Mutations in a minibinder against a Streptomyces acylphosphatase-like protein

The target was an acylphosphatase-like domain-containing protein from Streptomyces, possibly a single domain of the full protein.

Target sequence: MAEGDGVVTRGIRIRLDGAASESDIDALHKWLEREKPLADLARTDQLRIDEHSRTGEAGAPMGTGMDIVVAVIGGAAGAMFQGVVDQVRRSVEAWRANRREVEDGEPPQVRVEPVRPDDR

Starting binder, 70 residues: SRRKHREIWRLYQYFADVGDDNISKKDAKEIKQMVLDIYYADDGDDEYDDPIYRYLYRQFIYWISDFLSQ

The predicted pose of the binder on its target:
Amino acid sequence: MAEGDGVVTRGIRIRLDGAASESDIDALHKWLEREKPLADLARTDQLRIDEHSRTGEAGAPMGTGMDIVVAVIGGAAGAMFQGVVDQVRRSVEAWRANRREVEDGEPPQVRVEPVRPDDR
Amino acid sequence: SRRKHREIWRLYQYFADVGDDNISKKDAKEIKQMVLDIYYADDGDDEYDDPIYRYLYRQFIYWISDFLSQ
Repeated sequence: MAEGDGVVTRGIRIRLDGAASESDIDALHKWLEREKPLADLARTDQLRIDEHSRTGEAGAPMGTGMDIVVAVIGGAAGAMFQGVVDQVRRSVEAWRANRREVEDGEPPQVRVEPVRPDDR
Repeated sequence: SRRKHREIWRLYQYFADVGDDNISKKDAKEIKQMVLDIYYADDGDDEYDDPIYRYLYRQFIYWISDFLSQ
């Protein structure tokens, strides 16, 4: 703790493709918030889920590139981070599969990408 | 059946769209009972082995039960 800041934060970026609507993004966000392992971490302030405008992709309009960002904080950002990534991927797959089975039309493509710790 | 899967998915979407702040505990209890009745109804088909359907059910029941406990 004396050598560096005691708080480690890692991110998981969840990006729906350009076919996704704002209601698709909101639905997936709510679905993730209700995933028990994630909710348990959020209850203890070890995880937070937010929506962020996608910044700076070449050629992509800002208003069409909404991301969901899972911030994993403290001990969960270290020892448990890969498990959280796996859980997020599993949860996203389940959401897409449910939409495909019971709704008309193709569910949006979703990319789940861990974000490396930044230089801070 | 796929019909039951669709009904539970629509209930989930309704509950999610209304939001925790706008759902009474009475309504949540009613929705929970509807989900249980649909999921356990005996229609005699193989949907019970569908992991996608089970995942939806478990997440929905977890969420409603957690909401009711608070």

The site lay across two mostly helical stretches of the target. One presented the aromatic W31 along with the charged R34, E35, K36 and R43. The other ran from Q87 to E103 and included A94, A97, N98 and V102. The binder faced them with its first and third helices. All structures and effects described here came from computational predictions of the interface, and none was measured. Each design carried one mutation and was compared with the baseline, meaning the best design up to that point.

The first design was W9K, in binder helix 1. The tryptophan had rested against target W31, N98, R99, V102 and E103, with a hydrogen bond to E103. The predicted effect was strongly negative. The variant could not be placed on the target with confidence, so its contacts were unknown. A thin, charged lysine probably could not replace a broad ring on this partly nonpolar surface, particularly next to target R99.

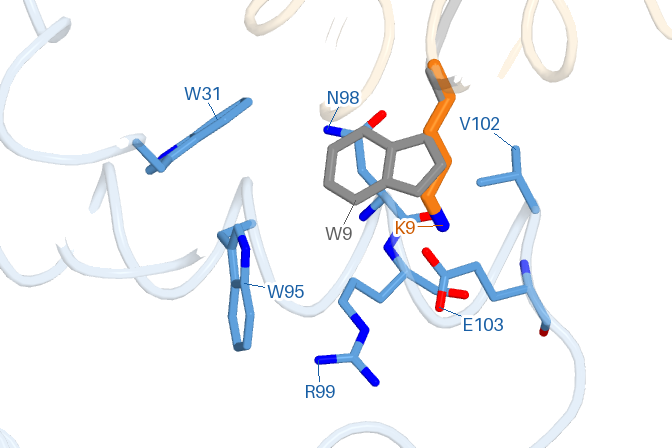
W9K laid onto the baseline pose near target W31, N98, R99, V102 and E103, with the old side chain gray, the new one orange and target residues blue. The close-ups each come from a single predicted structure, whose polar contacts are dashed; some don't hold up in repeat predictions, and the text doesn't count them.

A16E changed a helix 1 alanine whose backbone had hydrogen-bonded to target K30. It was computed to be highly unfavorable, and no reliable model of the complex emerged. Although target K30 and R34 offered positive charge nearby, there may have been too little room for glutamate, or it may have been repelled by target D26.

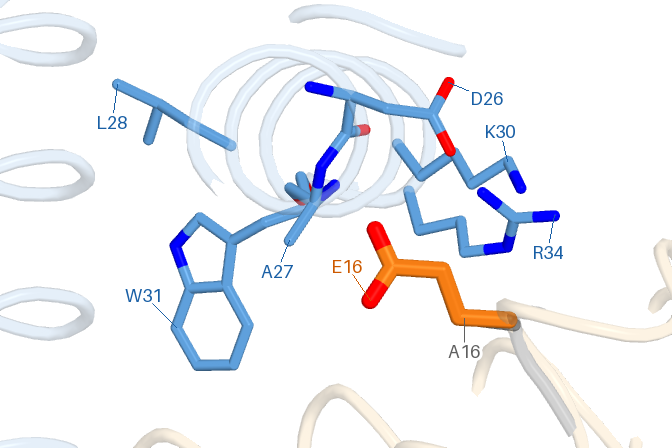
A16E laid onto the baseline pose, with target D26, A27, K30, W31 and R34.

Y55G removed a helix 3 tyrosine that had lain against target W31, E35 and A94 and hydrogen-bonded to E35 and Q87. The mutation was predicted to weaken binding. Glycine made no lasting contact, although binder Q59 picked up a hydrogen bond to E35. Loss of the ring and its hydroxyl was the likely cost, and glycine may also have loosened the helix.

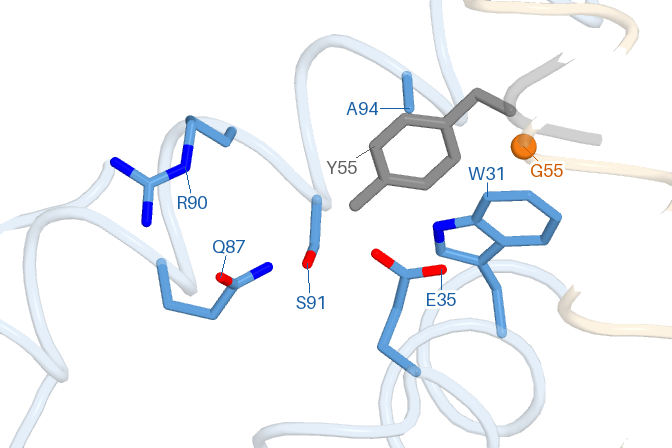
Y55G beside target W31, E35, Q87 and A94.

Farther along helix 3, Y62W replaced a tyrosine that had touched only target K36. The predicted effect was positive, and this design became the baseline. Tryptophan kept that contact and also reached target R34 and A39, while elsewhere binder D50 came close to the like-charged target E101. The larger ring probably helped by covering the alanine and the hydrocarbon stems of the basic side chains.

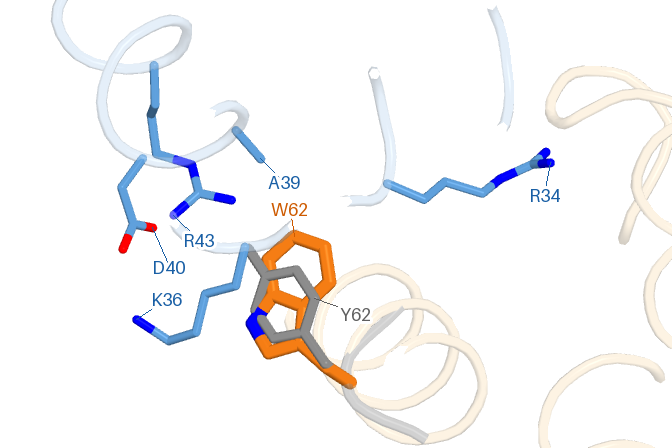
Y62W with target R34, K36 and A39.

I52A shortened a helix 3 side chain that had sat against target A97 and N98. This was computed to be favorable and was carried forward with Y62W. Alanine still touched both residues, and its backbone hydrogen-bonded to N98, as isoleucine's had in the starting design. Binder Q59 traded its hydrogen bond to the target W31 backbone for one to E35, and binder Y55 lost a contact with target R90. A methyl group may have let the helix settle more comfortably against the target.

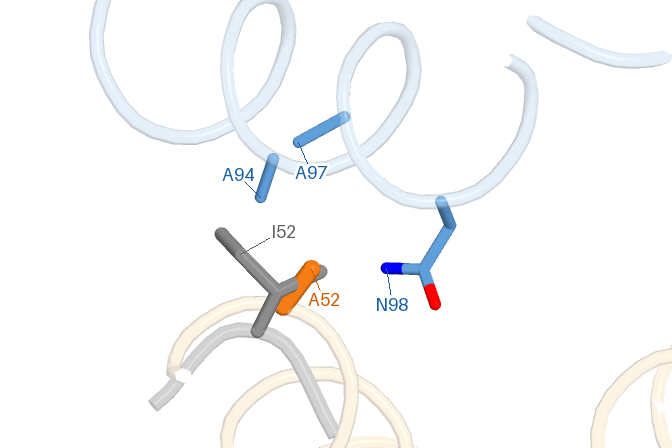
I52A facing target A94, A97 and N98.

E47Y altered a binder loop residue that had no consistent contact with the target. The predicted effect was neutral, and the mutation was not kept. Tyrosine found no partner either, presumably because the position lay too far from the interface.

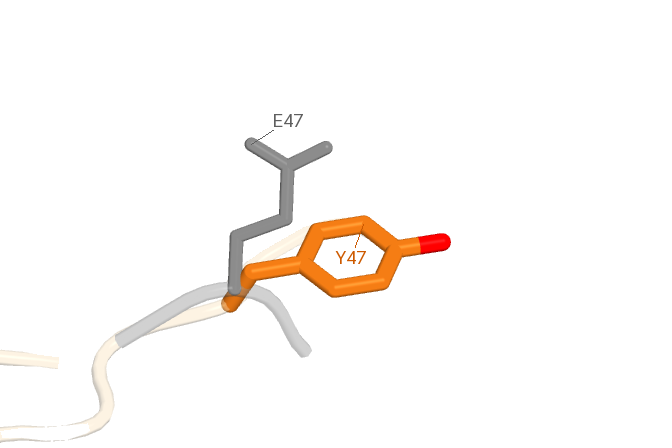
E47Y, with no target residue near enough to be drawn.

Q59E put a negative charge on helix 3, where glutamine had touched target W31 and R34 and hydrogen-bonded to E35. Binding was predicted to weaken. The glutamate formed a hydrogen bond to the target K36 backbone but sat close to E35, and binder W62 lost contact with target R34. Repulsion between the neighboring carboxylates was the likely cause.

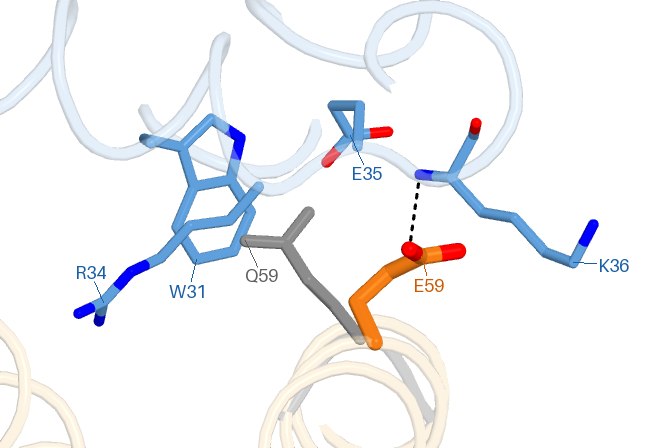
Q59E among target W31, R34, E35 and K36.

Y55R exchanged the tyrosine spanning target W31, E35, Q87 and A94 for arginine. The computed effect was unfavorable. Arginine formed a salt bridge with E35 and still met A94, but gave up the W31 contact and the Q87 hydrogen bond. Pairing charges apparently did not make up for the fit of the aromatic ring.

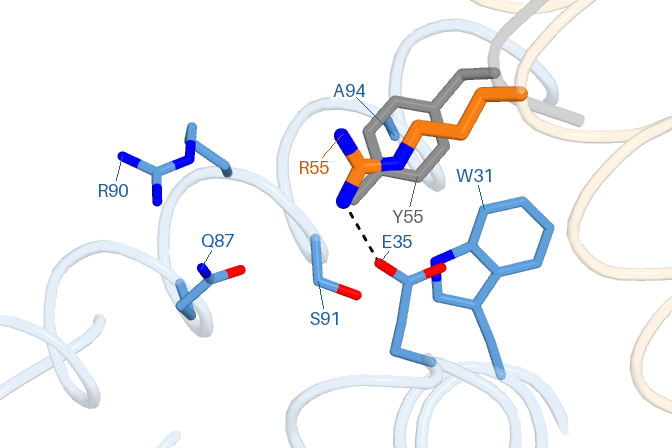
Y55R with target W31, E35, Q87 and A94.

W62Y restored the original residue where tryptophan had covered target R34, K36 and A39. The predicted effect was negative, so W62 stayed. Tyrosine again reached only K36, supporting the idea that the wider ring was useful with alanine at binder position 52 as well.

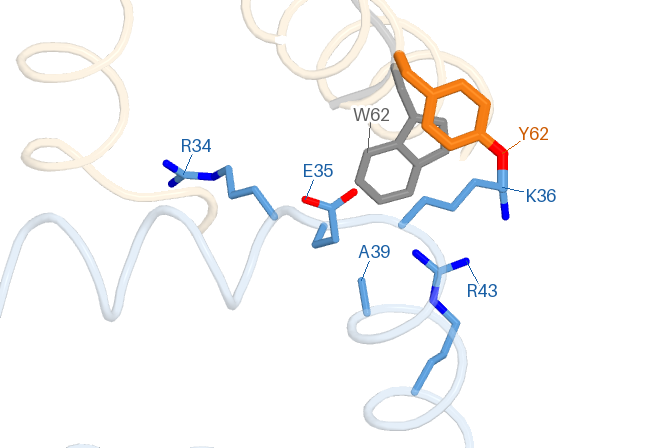
W62Y next to target R34, K36 and A39.

Q13G removed a helix 1 side chain that had hydrogen-bonded to target E103. Predicted binding was essentially unchanged, and the baseline stood. Glycine had no persistent contact, which suggested that the bond was worth little, as is common for polar contacts that compete with water.

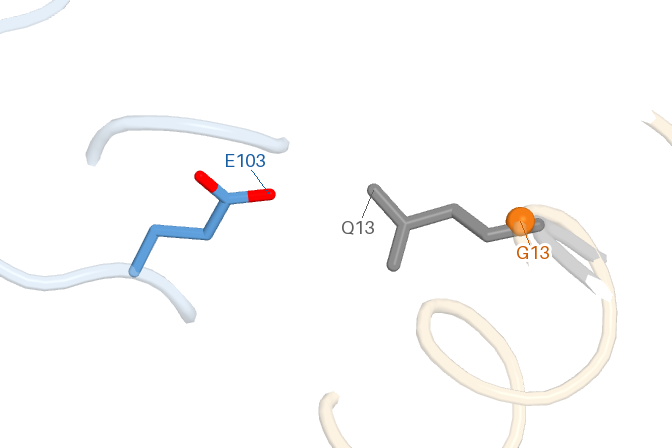
Q13G and target E103.

Y55N placed a short amide where the binder's tyrosine had contacted target W31 and A94 and hydrogen-bonded to E35 and Q87. It was predicted to weaken binding greatly. Asparagine retained the E35 bond and the A94 contact but reached neither W31 nor Q87, while binder Q59 regained its bond to the W31 backbone. Glycine, arginine and asparagine had all lost W31 and Q87, a plausible shared cause, though the contacts did not explain why asparagine cost so much.

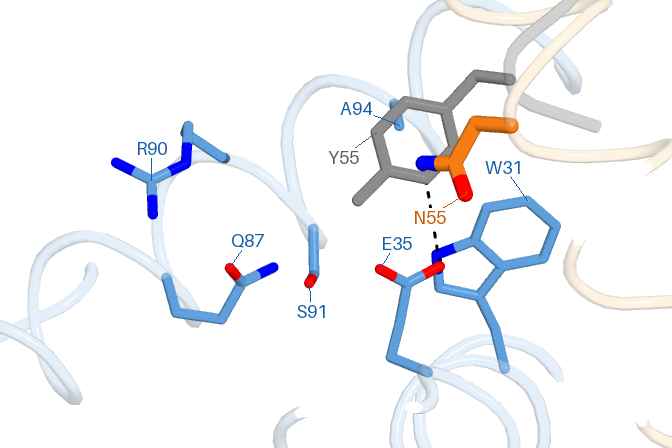
Y55N near target W31, E35, Q87 and A94.

A52H introduced a ring where the binder's alanine had nestled against target A97 and N98. This was computed to be unfavorable. Histidine kept the A97 contact and the backbone hydrogen bond to N98 but no longer lay snugly against N98, suggesting that it was too bulky for the space.

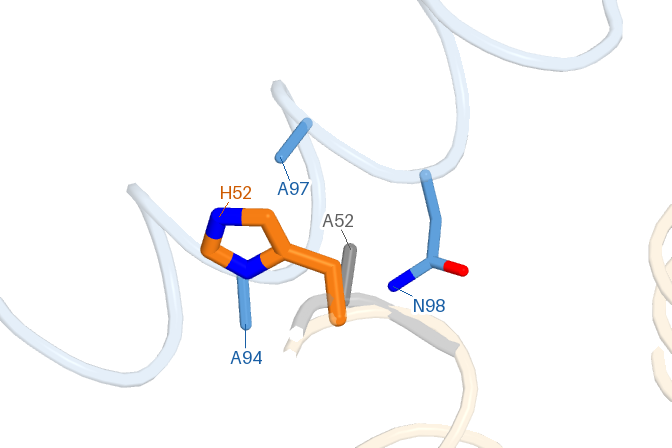
A52H opposite target A94, A97 and N98.

A52T replaced the same alanine, next to target A97 and N98, with a small branched residue. The predicted effect was negative. Threonine preserved all of alanine's contacts, but binder Y55 lost its hydrogen bond to target Q87. Even modest extra bulk may have shifted the next turn of the helix.

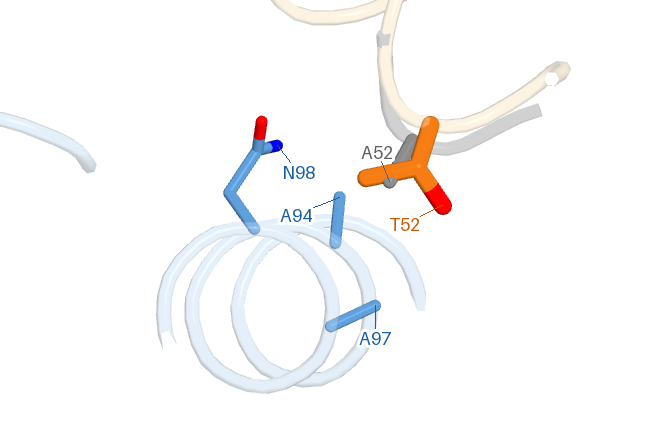
A52T with target A94, A97 and N98.

A52L offered target A97 and N98 a longer nonpolar side chain in place of alanine's methyl. Binding was predicted to weaken sharply. Leucine touched only A97 and lost the backbone bond to N98. The hydrogen bonds from binder Y55 to target Q87 and from binder Q59 to target E35 also disappeared, with Q59 bonding to the W31 backbone instead. Alanine had outperformed isoleucine, histidine, threonine and leucine, consistent with a tight space, although size alone did not account for how large each penalty was.

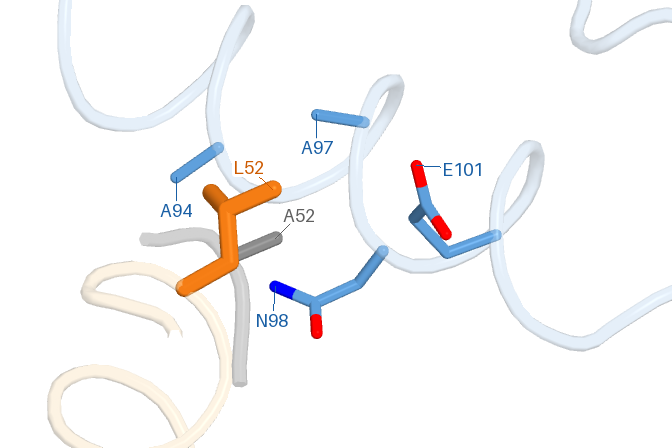
A52L beside target A94, A97, N98 and E101.

Q59K put a positive charge where the binder's glutamine had touched target W31 and R34 and hydrogen-bonded to E35. The mutation was predicted to strengthen binding and joined Y62W and I52A in the baseline. Lysine lay along all three residues, formed a salt bridge with E35 and hydrogen-bonded to the backbones of W31 and R34. Binder W62 also gained contact with E35. Given the opposite result with glutamate, this patch of carboxylate and backbone oxygens appeared to prefer a cation.

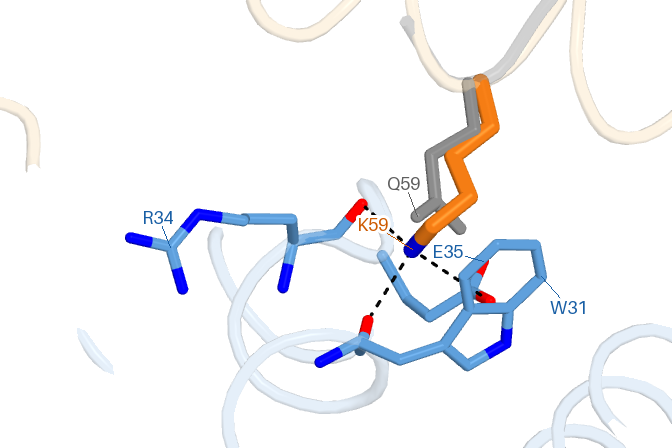
Q59K with target W31, R34 and E35.

In helix 1, Y12L replaced a tyrosine that had leaned on target W31. The computed effect was about neutral, and tyrosine was retained. Leucine still touched W31, while binder D17 approached the like-charged target D26 and binder Y55 lost its bond to target Q87. An aromatic ring did not seem essential for meeting W31 from this position.

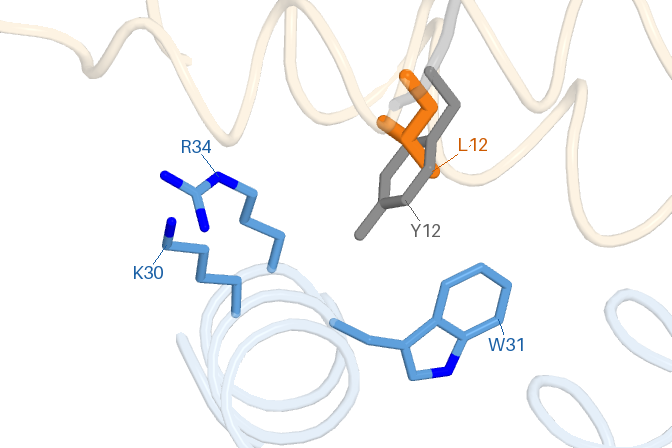
Y12L near target K30, W31 and R34.

Y12I put leucine's isomer in place of the same tyrosine against target W31. The predicted effect was strongly negative. Isoleucine held no stable contact with the target. Binder W9 also lost its hydrogen bond to target E103, and binder A52 and K59 no longer rested against target N98 and R34, respectively. Isoleucine branches closer to the backbone than leucine or tyrosine, which may have kept it from W31 and disturbed how the binder sat.

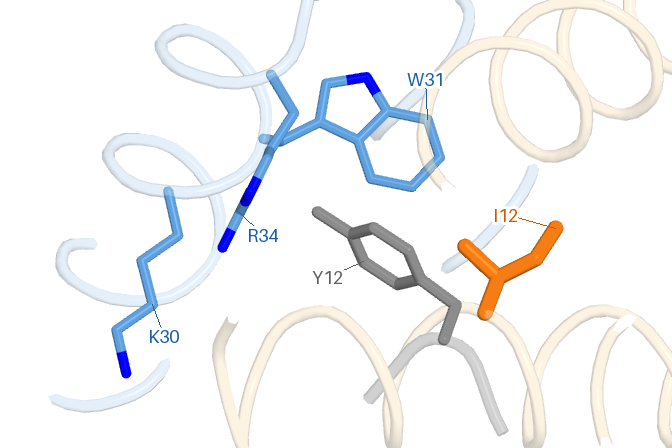
Y12I with target K30, W31 and R34.

D50H changed a binder loop aspartate that had sat near the similarly charged target E101. Predicted binding stayed about the same, and the mutation was not carried forward. Histidine touched and hydrogen-bonded to E101, and target E103 gained a contact with binder W9 and a hydrogen bond with binder Q13. The added contacts did not explain the flat result, though they may have been too exposed to matter.

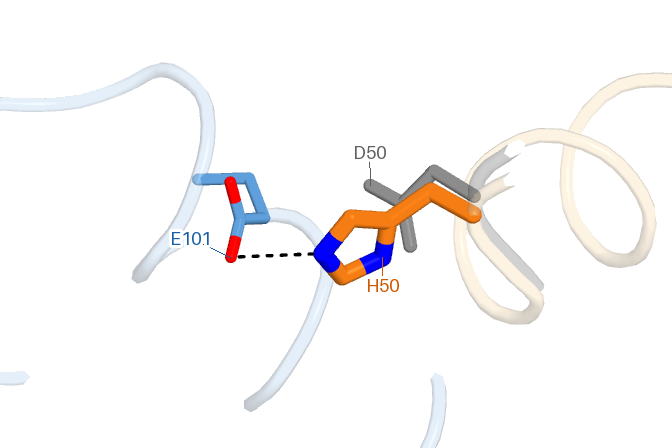
D50H and target E101.

The best design overall carried I52A, Q59K and Y62W, all in helix 3. It was computed to be far more favorable than the starting binder, and its interface was predicted with confidence.

Final sequence: SRRKHREIWRLYQYFADVGDDNISKKDAKEIKQMVLDIYYADDGDDEYDDPAYRYLYRKFIWWISDFLSQ

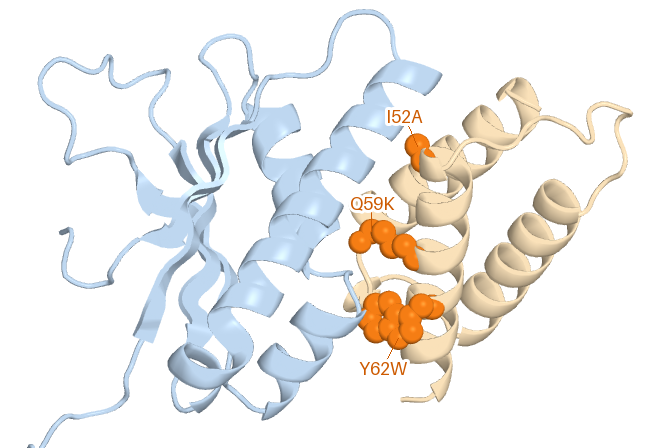
The whole final complex, with the target pale blue, the binder pale orange and the side chains changed by I52A, Q59K and Y62W as orange spheres.

Taken together, the predictions favored a binder that surrounded target W31 with W9, Y12, Y55, L56 and K59. They preferred tryptophan at binder position 9 and tyrosine at 55, whose ring and hydroxyl reached both stretches of the site. Position 12 accepted tyrosine or leucine, and 52 did best with a small alanine against target A97 and N98. Lysine suited 59, opposite target E35, and a broad tryptophan suited 62, over target R34, K36 and A39. Binder H5, R6, L56, W63 and D66, the last paired with target R43, also made contacts but were never varied, while the mutations at 13, 47 and 50 made little difference. The predictions argued against giving up the rings at 9 and 55, placing glutamate at 16 or 59, enlarging 52, or using isoleucine at 12.